User: How does a small protein grip a surface where greasy side chains sit among charged groups and loop backbone that water already satisfies? The target is a DUF4183 domain-containing protein from the Bacillus cereus group.

Target: MPLQLMKVTVNATTTVNPNLKSTKYFYITPTSVPAGTPFAINFSLFRNDNGNPVTLPIFLPTNGYANLYMNGVLQMNAILSFTSSTPTTGSVVITIPGSPDTVILSGTPIILEIVTIDSDDSTTTIQT

Starting minibinder: GEPYYFNDGEPLPHMSPYEFYFLLEAYRRRRALGSKAARYQARRLQRILRRNARDNPELRAALEAAEQ

A model of the two together, with the target as the first chain:
């Protein structure tokens, strides 16, 4: 019996629908922090935009960006880092530039905005 | 020491009501302090809040009350 090869023609069409999702986190500094000193804020110390404690970890998104506001003013990205990629622990770390005589005053309002680009409603259609 | 003055960066655009009241409380606290640095930062916060309250009568009234 001879072997018979079958060719299957496959056509695929993908529709991508990107969406921006913004999540904001709120914190008030309890102490003064000098320039050059890393200031770590555990994720659990943030409040959401309803004033409630944050119960999920804060991640720097793989597809998105973070904005940090101090006293309502956007800060350079270079002062911001994240200590953990795990859902159970971590902190947002802020290190302001300048001499140690420069300080973040106690009671400084901090807003962290995490923007993610989501394409969960993308579809792929396969036809044969 | 000298307060951190990165106040010339872009201000928070289009504040939600929650963001406005969050910053308004910081303004009240700074205004209540007697130090030169606290008064300077209160004036900076007031400027941002005034800009964001301009077209919202409820937010403008809240700011005016805090300014008394």
């Amino acid at each position: 019996m001879p072997l018979q090869l079958m060719k299957v023609t496959v056509n695929a069409t993908t529709t991508v629908n990107p969406n921006l999702k913004s999540t904001k986190y709120f914190y008030i500094t309890p102490t003064s922090v000098p320039a050059g000193t890393p200031f770590a804020i555990n994720f659990s110390l943030f409040r959401n935009d309803n004033g409630n404690p944050v119960t999920l970890p804060i991640f720097l998104p793989t597809n998105g960006y973070a904005n940090l506001y101090m006293n309502g003013v956007l800060q350079m990205n270079a002062i911001l880092s994240f200590t953990s990629s795990t859902p159970t622990t971590g902190s947002v770390v802020i290190t302001i530039p300048g001499s140690p005589d420069t300080v973040i005053l106690s009671g400084t309002p901090i807003i962290l905005e995490i923007v993610t680009i989501d394409s969960d409603d993308s579809t792929t259609t396969i036809q044969t | 020491g000298e307060p951190y003055y990165f106040n010339d960066g872009e201000p928070l655009p289009h504040m939600s009501p929650y963001e406005f009241y969050f910053l308004l409380e910081a303004y009240r606290r700074r205004r209540a302090l007697g130090s030169k640095a606290a008064r300077y930062q209160a004036r900076r916060l007031q400027r941002i809040l005034r800009r964001n309250a301009r077209d919202n009568p409820e937010l403008r009234a809240a700011l005016e009350a805090a300014e008394q």

Reply: It has to cover nonpolar surface while replacing the hydrogen bonds it takes from water. This binder meets the target with an N-terminal loop and two helices. Every structure and binding verdict here is a prediction from a modeled interface, not a measurement.

User: Binder Glu19, in the first helix, lies against target Phe26 and forms a salt bridge with target Lys24. Would E19L beat the starting design?

Reply: Probably not; it is predicted to fall far short, with no reliable placement on the target. Leucine cannot pair with lysine's charge, which likely explains the loss.

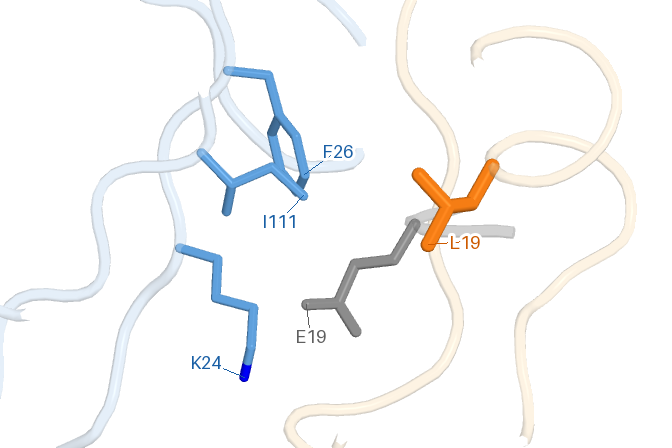
E19L beside target Lys24, Phe26 and Ile111, with the old side chain gray, the new one orange and target residues blue. Dashes in these pictures mark polar contacts in a single prediction; a bond that most other predictions lack is treated as absent in the text.

User: Nearby, binder Tyr18 rests against target Phe26, Asp49 and Gly51. What would you anticipate from Y18F?

Reply: Essentially no change in predicted binding. Phenylalanine keeps the same partners, suggesting that the ring does the work and the hydroxyl is dispensable.

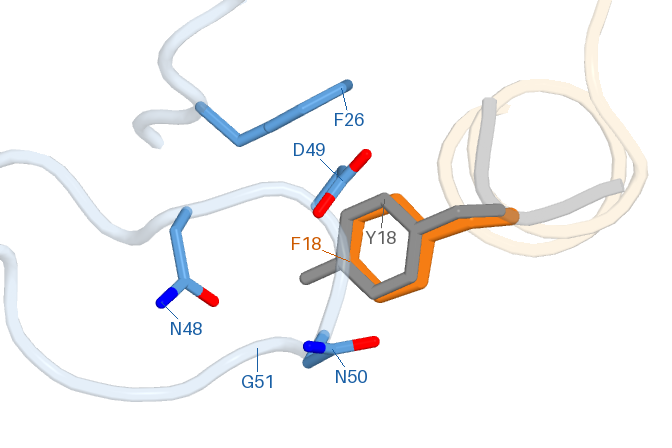
Y18F with target Phe26, Asp49 and Gly51.

User: In the binder's loop, Glu10 makes a backbone-to-backbone hydrogen bond with target Leu74. Does E10W change the hold?

Reply: Yes, the predicted hold is much weaker, and no dependable pose emerges. Tryptophan has the same backbone groups, so it may act indirectly, by disturbing the loop's shape.

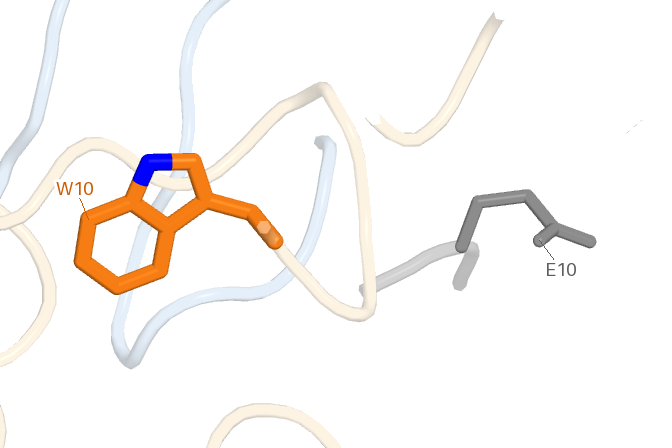
E10W, laid onto the earlier pose.

User: The loop's Phe6 contacts target Gln75 and Met76. Would F6R beat the working design?

Reply: Probably not; they come out even in the predictions. Arginine only grazes target Leu20, and the binder shifts. Its Glu2 and Pro3 let go while its Ser16 hydrogen-bonds to target Asp49, perhaps compensating.

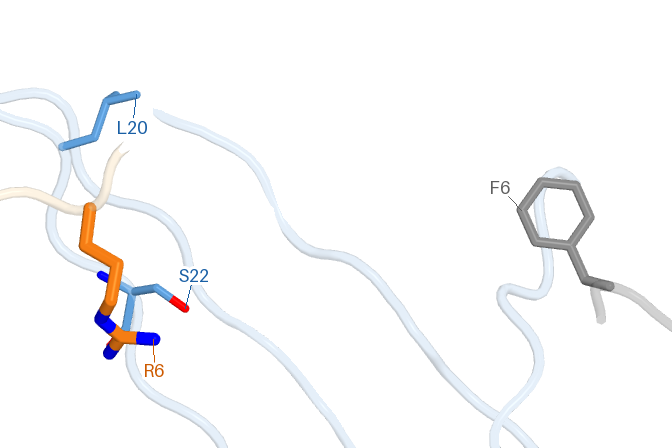
F6R with target Leu20 and Ser22.

User: Binder Arg30, in the first helix, touches target Leu105 and hydrogen-bonds to Thr108 and the Ser106 backbone. What would you expect from R30Y?

Reply: A decline in predicted binding, with the placement uncertain. In this version of the binder, a rigid ring apparently cannot replace arginine's flexible reach to that target loop.

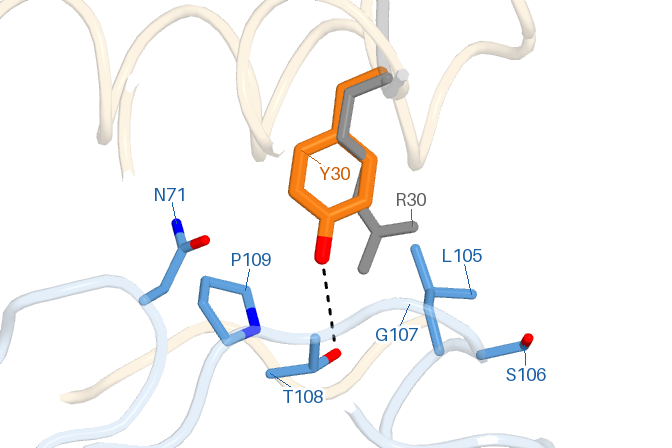
R30Y with target Asn71 and Leu105 through Pro109.

User: Back to binder Glu10 and its backbone bond with target Leu74. Does E10N alter the grip?

Reply: Yes, it is predicted to loosen. Asparagine finds no lasting partner, and the binder shifts, releasing its Glu2 and Pro3. New contacts from binder Ser16 and Leu23 seem insufficient to compensate.

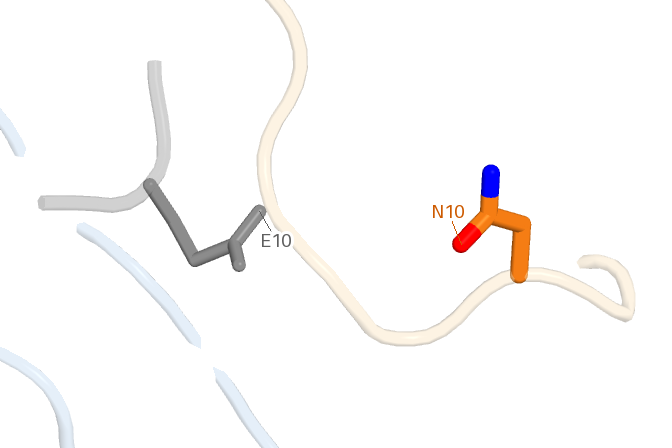
E10N, with the old binder laid onto the new pose.

User: Would E10H, replacing that same glutamate, outdo the working design?

Reply: Probably not; it is expected to fall short. The Leu74 bond goes, as do binder Phe6's contacts and binder Leu12's backbone bond to target Gly72. Position 10 seems to influence how the surrounding loop sits.

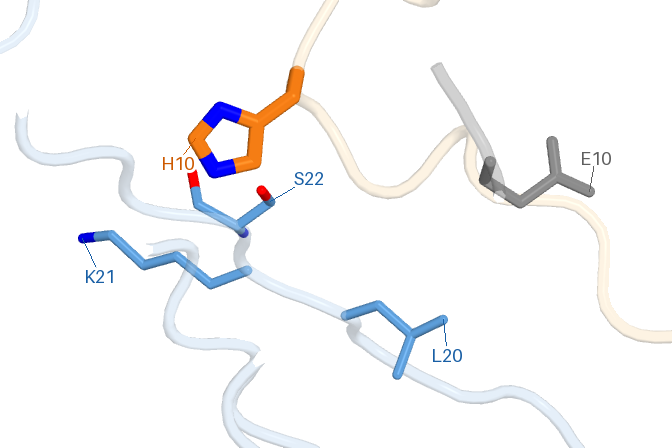
E10H with target Leu20, Lys21 and Ser22.

User: And R30N, where the binder's arginine reaches target Leu105, Ser106 and Thr108?

Reply: I would anticipate a decline in modeled binding. Asparagine hydrogen-bonds to the backbone of target Gly107 but keeps none of arginine's partners, probably because it is too short.

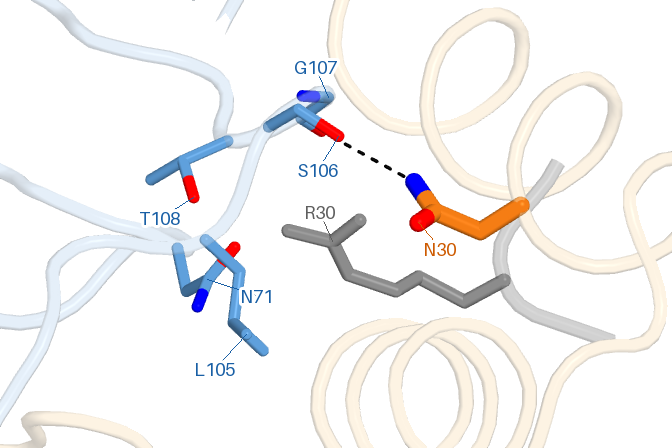
R30N with target Asn71 and Leu105 through Thr108.

User: The loop's Leu12 leans on target Tyr69 and shares a backbone hydrogen bond with target Gly72. Does L12V hold differently?

Reply: Not really; the prediction is as before. Valine loses both contacts and the binder moves, freeing its Glu2 and Pro3. Gains elsewhere may offset this, including binder Leu23 against target Ile111 and binder Arg44 against target Val73.

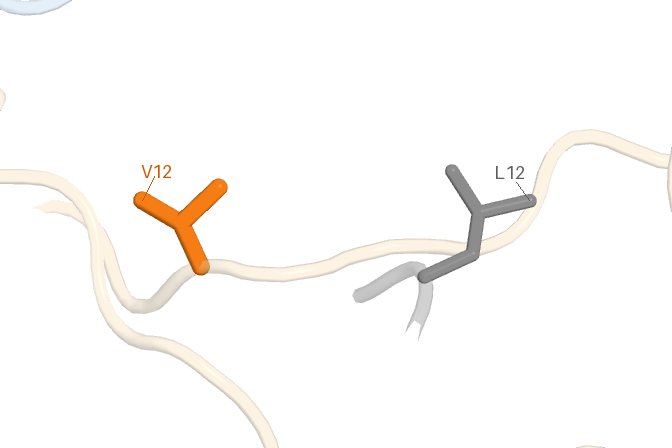
L12V, with the old binder laid onto the new pose.

User: Binder Gly1 just brushes target Asp101 and Val103. Would G1A come out ahead?

Reply: Probably not; they are predicted to be even. Alanine settles against Val103, but a small contact at a chain end likely adds little.

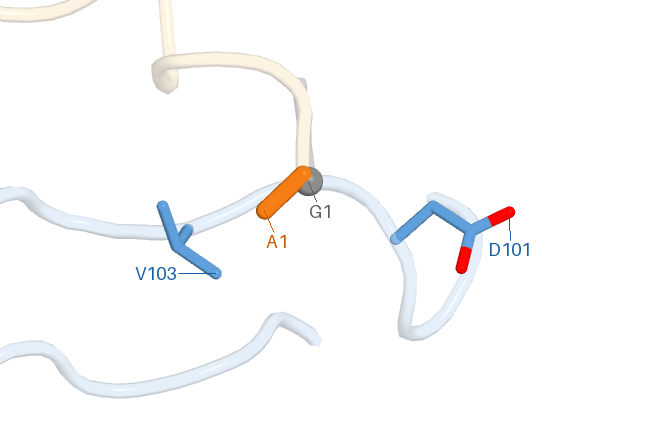
G1A with target Asp101 and Val103.

User: What would you anticipate from E10P, where the binder's glutamate bonds to target Leu74 through its backbone?

Reply: An improvement in predicted binding, so this becomes the working design. Proline keeps the hydrogen bond and also nestles against Leu74. Having no amide hydrogen, it must bond through its carbonyl. Its ring plausibly holds the loop in a suitable shape while covering nonpolar surface.

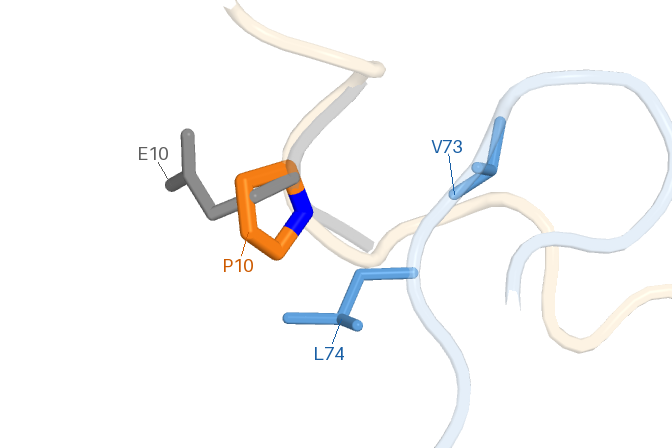
E10P with target Val73 and Leu74.

User: The loop's Tyr4 now touches target Met70, Ile96, Thr102 and Ile104, and hydrogen-bonds to Gln75 and the Val103 backbone. Does Y4F change the hold?

Reply: Not really, according to the model. Phenylalanine moves to target Leu105, and binder Glu2 and Pro3 lose their contacts. Binder Tyr5 takes over Gln75, Ile96 and Thr102, which probably cushions the edit.

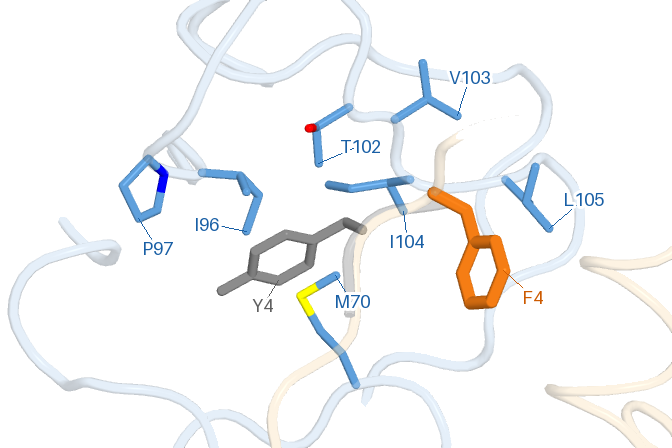
Y4F with target Met70, Ile96 and Thr102 through Leu105.

User: Next door, binder Pro3 sits against target Leu105. Would P3I beat the working design?

Reply: Probably not; a tie is predicted. Isoleucine touches target Asp101 and bonds backbone-to-backbone with Val103, while binder Tyr5 replaces Tyr4 at target Ile96. This segment appears to have several comparable arrangements.

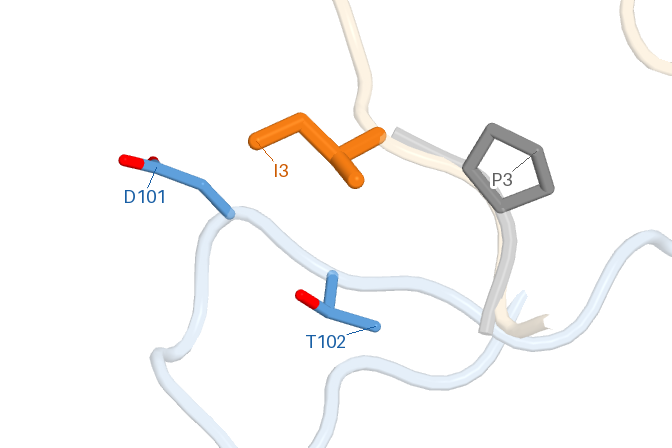
P3I with target Asp101 and Thr102.

User: Further along the loop, binder Pro13 contacts target Tyr69. What would you expect from P13T?

Reply: Better predicted binding, and it joins E10P in the working design. The contacts don't explain it: threonine has no consistent partner, binder Tyr4 loses target Met70 and Gln75, and binder Leu23 loses target Gly72. Removing this proline might let the loop relax.

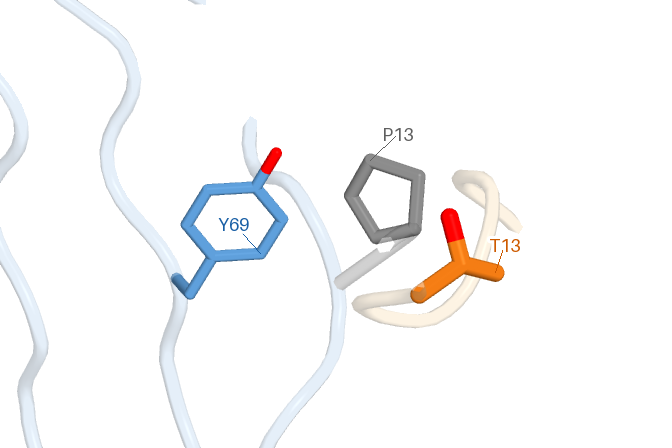
P13T with target Tyr69.

User: The loop's Asn7 makes no persistent contact with the target. Does N7E affect the grip?

Reply: Not really; the computed grip is about the same. Glutamate finds no regular partner either, so it probably stays in water.

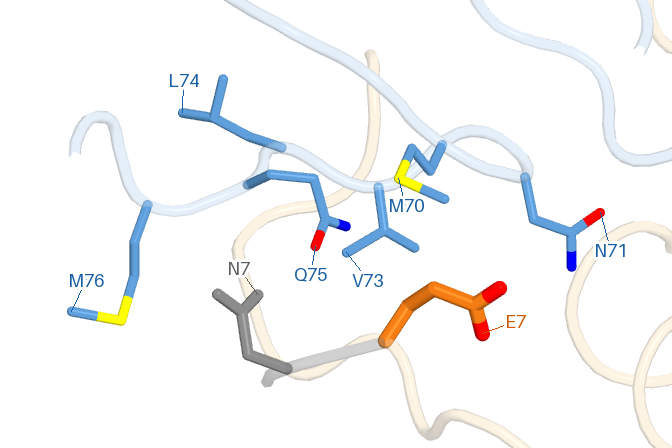
N7E with target Met70, Asn71 and Val73 through Met76.

User: Binder Pro10 both touches and hydrogen-bonds to target Leu74. Would P10S beat the working design?

Reply: Probably not; it is predicted to fall far behind. Serine leaves Leu74 and only skims target Tyr69, while the binder shifts and its Glu2 and Pro3 detach. This fits the idea that proline organizes the loop, though why glutamate also kept the bond is unclear.

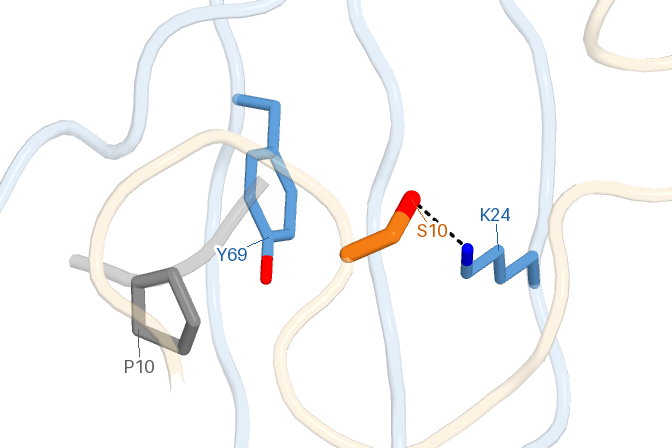
P10S with target Lys24 and Tyr69.

User: Binder Arg30 now hydrogen-bonds to target Asn71, Thr108 and the Gly107 backbone. What would you anticipate from R30Y in this background?

Reply: An improvement in predicted binding, and the edit is kept. Tyrosine hydrogen-bonds to Asn71 and lies against both it and target Pro109, combining a polar tip with a broad ring. The same edit fared worse before E10P and P13T, so those probably changed how the helix meets the target, though their separate roles are unresolved.

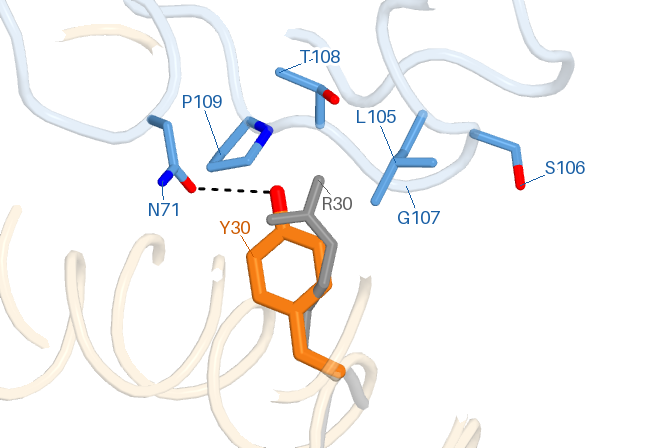
R30Y with target Asn71 and Leu105 through Pro109.

User: Which design is best overall?

Reply: The one carrying E10P/P13T/R30Y, which has a confidently modeled interface and is predicted to bind far better than the start.

Final sequence: GEPYYFNDGPPLTHMSPYEFYFLLEAYRRYRALGSKAARYQARRLQRILRRNARDNPELRAALEAAEQ

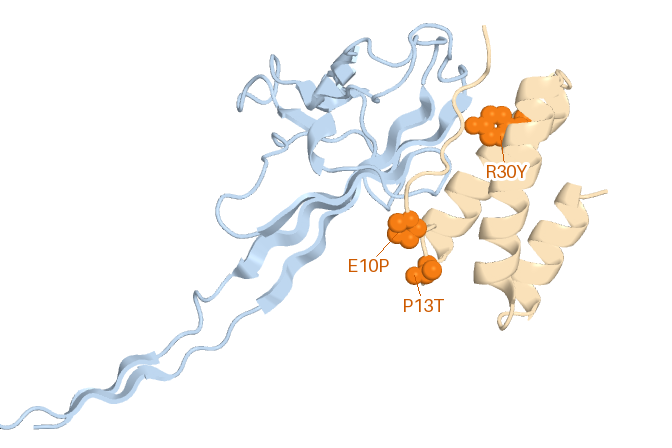
The final complex, with the target pale blue, the binder pale orange and the edited side chains as orange spheres.

User: So what does this target want from a binder?

Reply: The predictions favor a helix covering the target's strand face. Binder position 18 takes an aromatic ring against target Phe26, and Glu19 supplies a negative charge for target Lys24. Binder Phe22, Leu23 and Ala26 form a nonpolar patch around target Pro109 and Ile111, though they were never varied. Tyrosine at binder position 30 is favored only with the edited loop; in the starting loop, arginine does better.

The binder's loop pairs its backbone with the target's: Glu2 and Tyr4 with Asp101 and Val103, Pro10 with Leu74, and Leu12 with Gly72. Proline is favored at position 10 and threonine over proline at 13, while positions 1, 3, 4, 6, 7 and 12 tolerate the edits tried.

The predictions argue against trading the charge at 19 for leucine, shortening 30 to asparagine, or putting tryptophan, asparagine, histidine or serine at 10.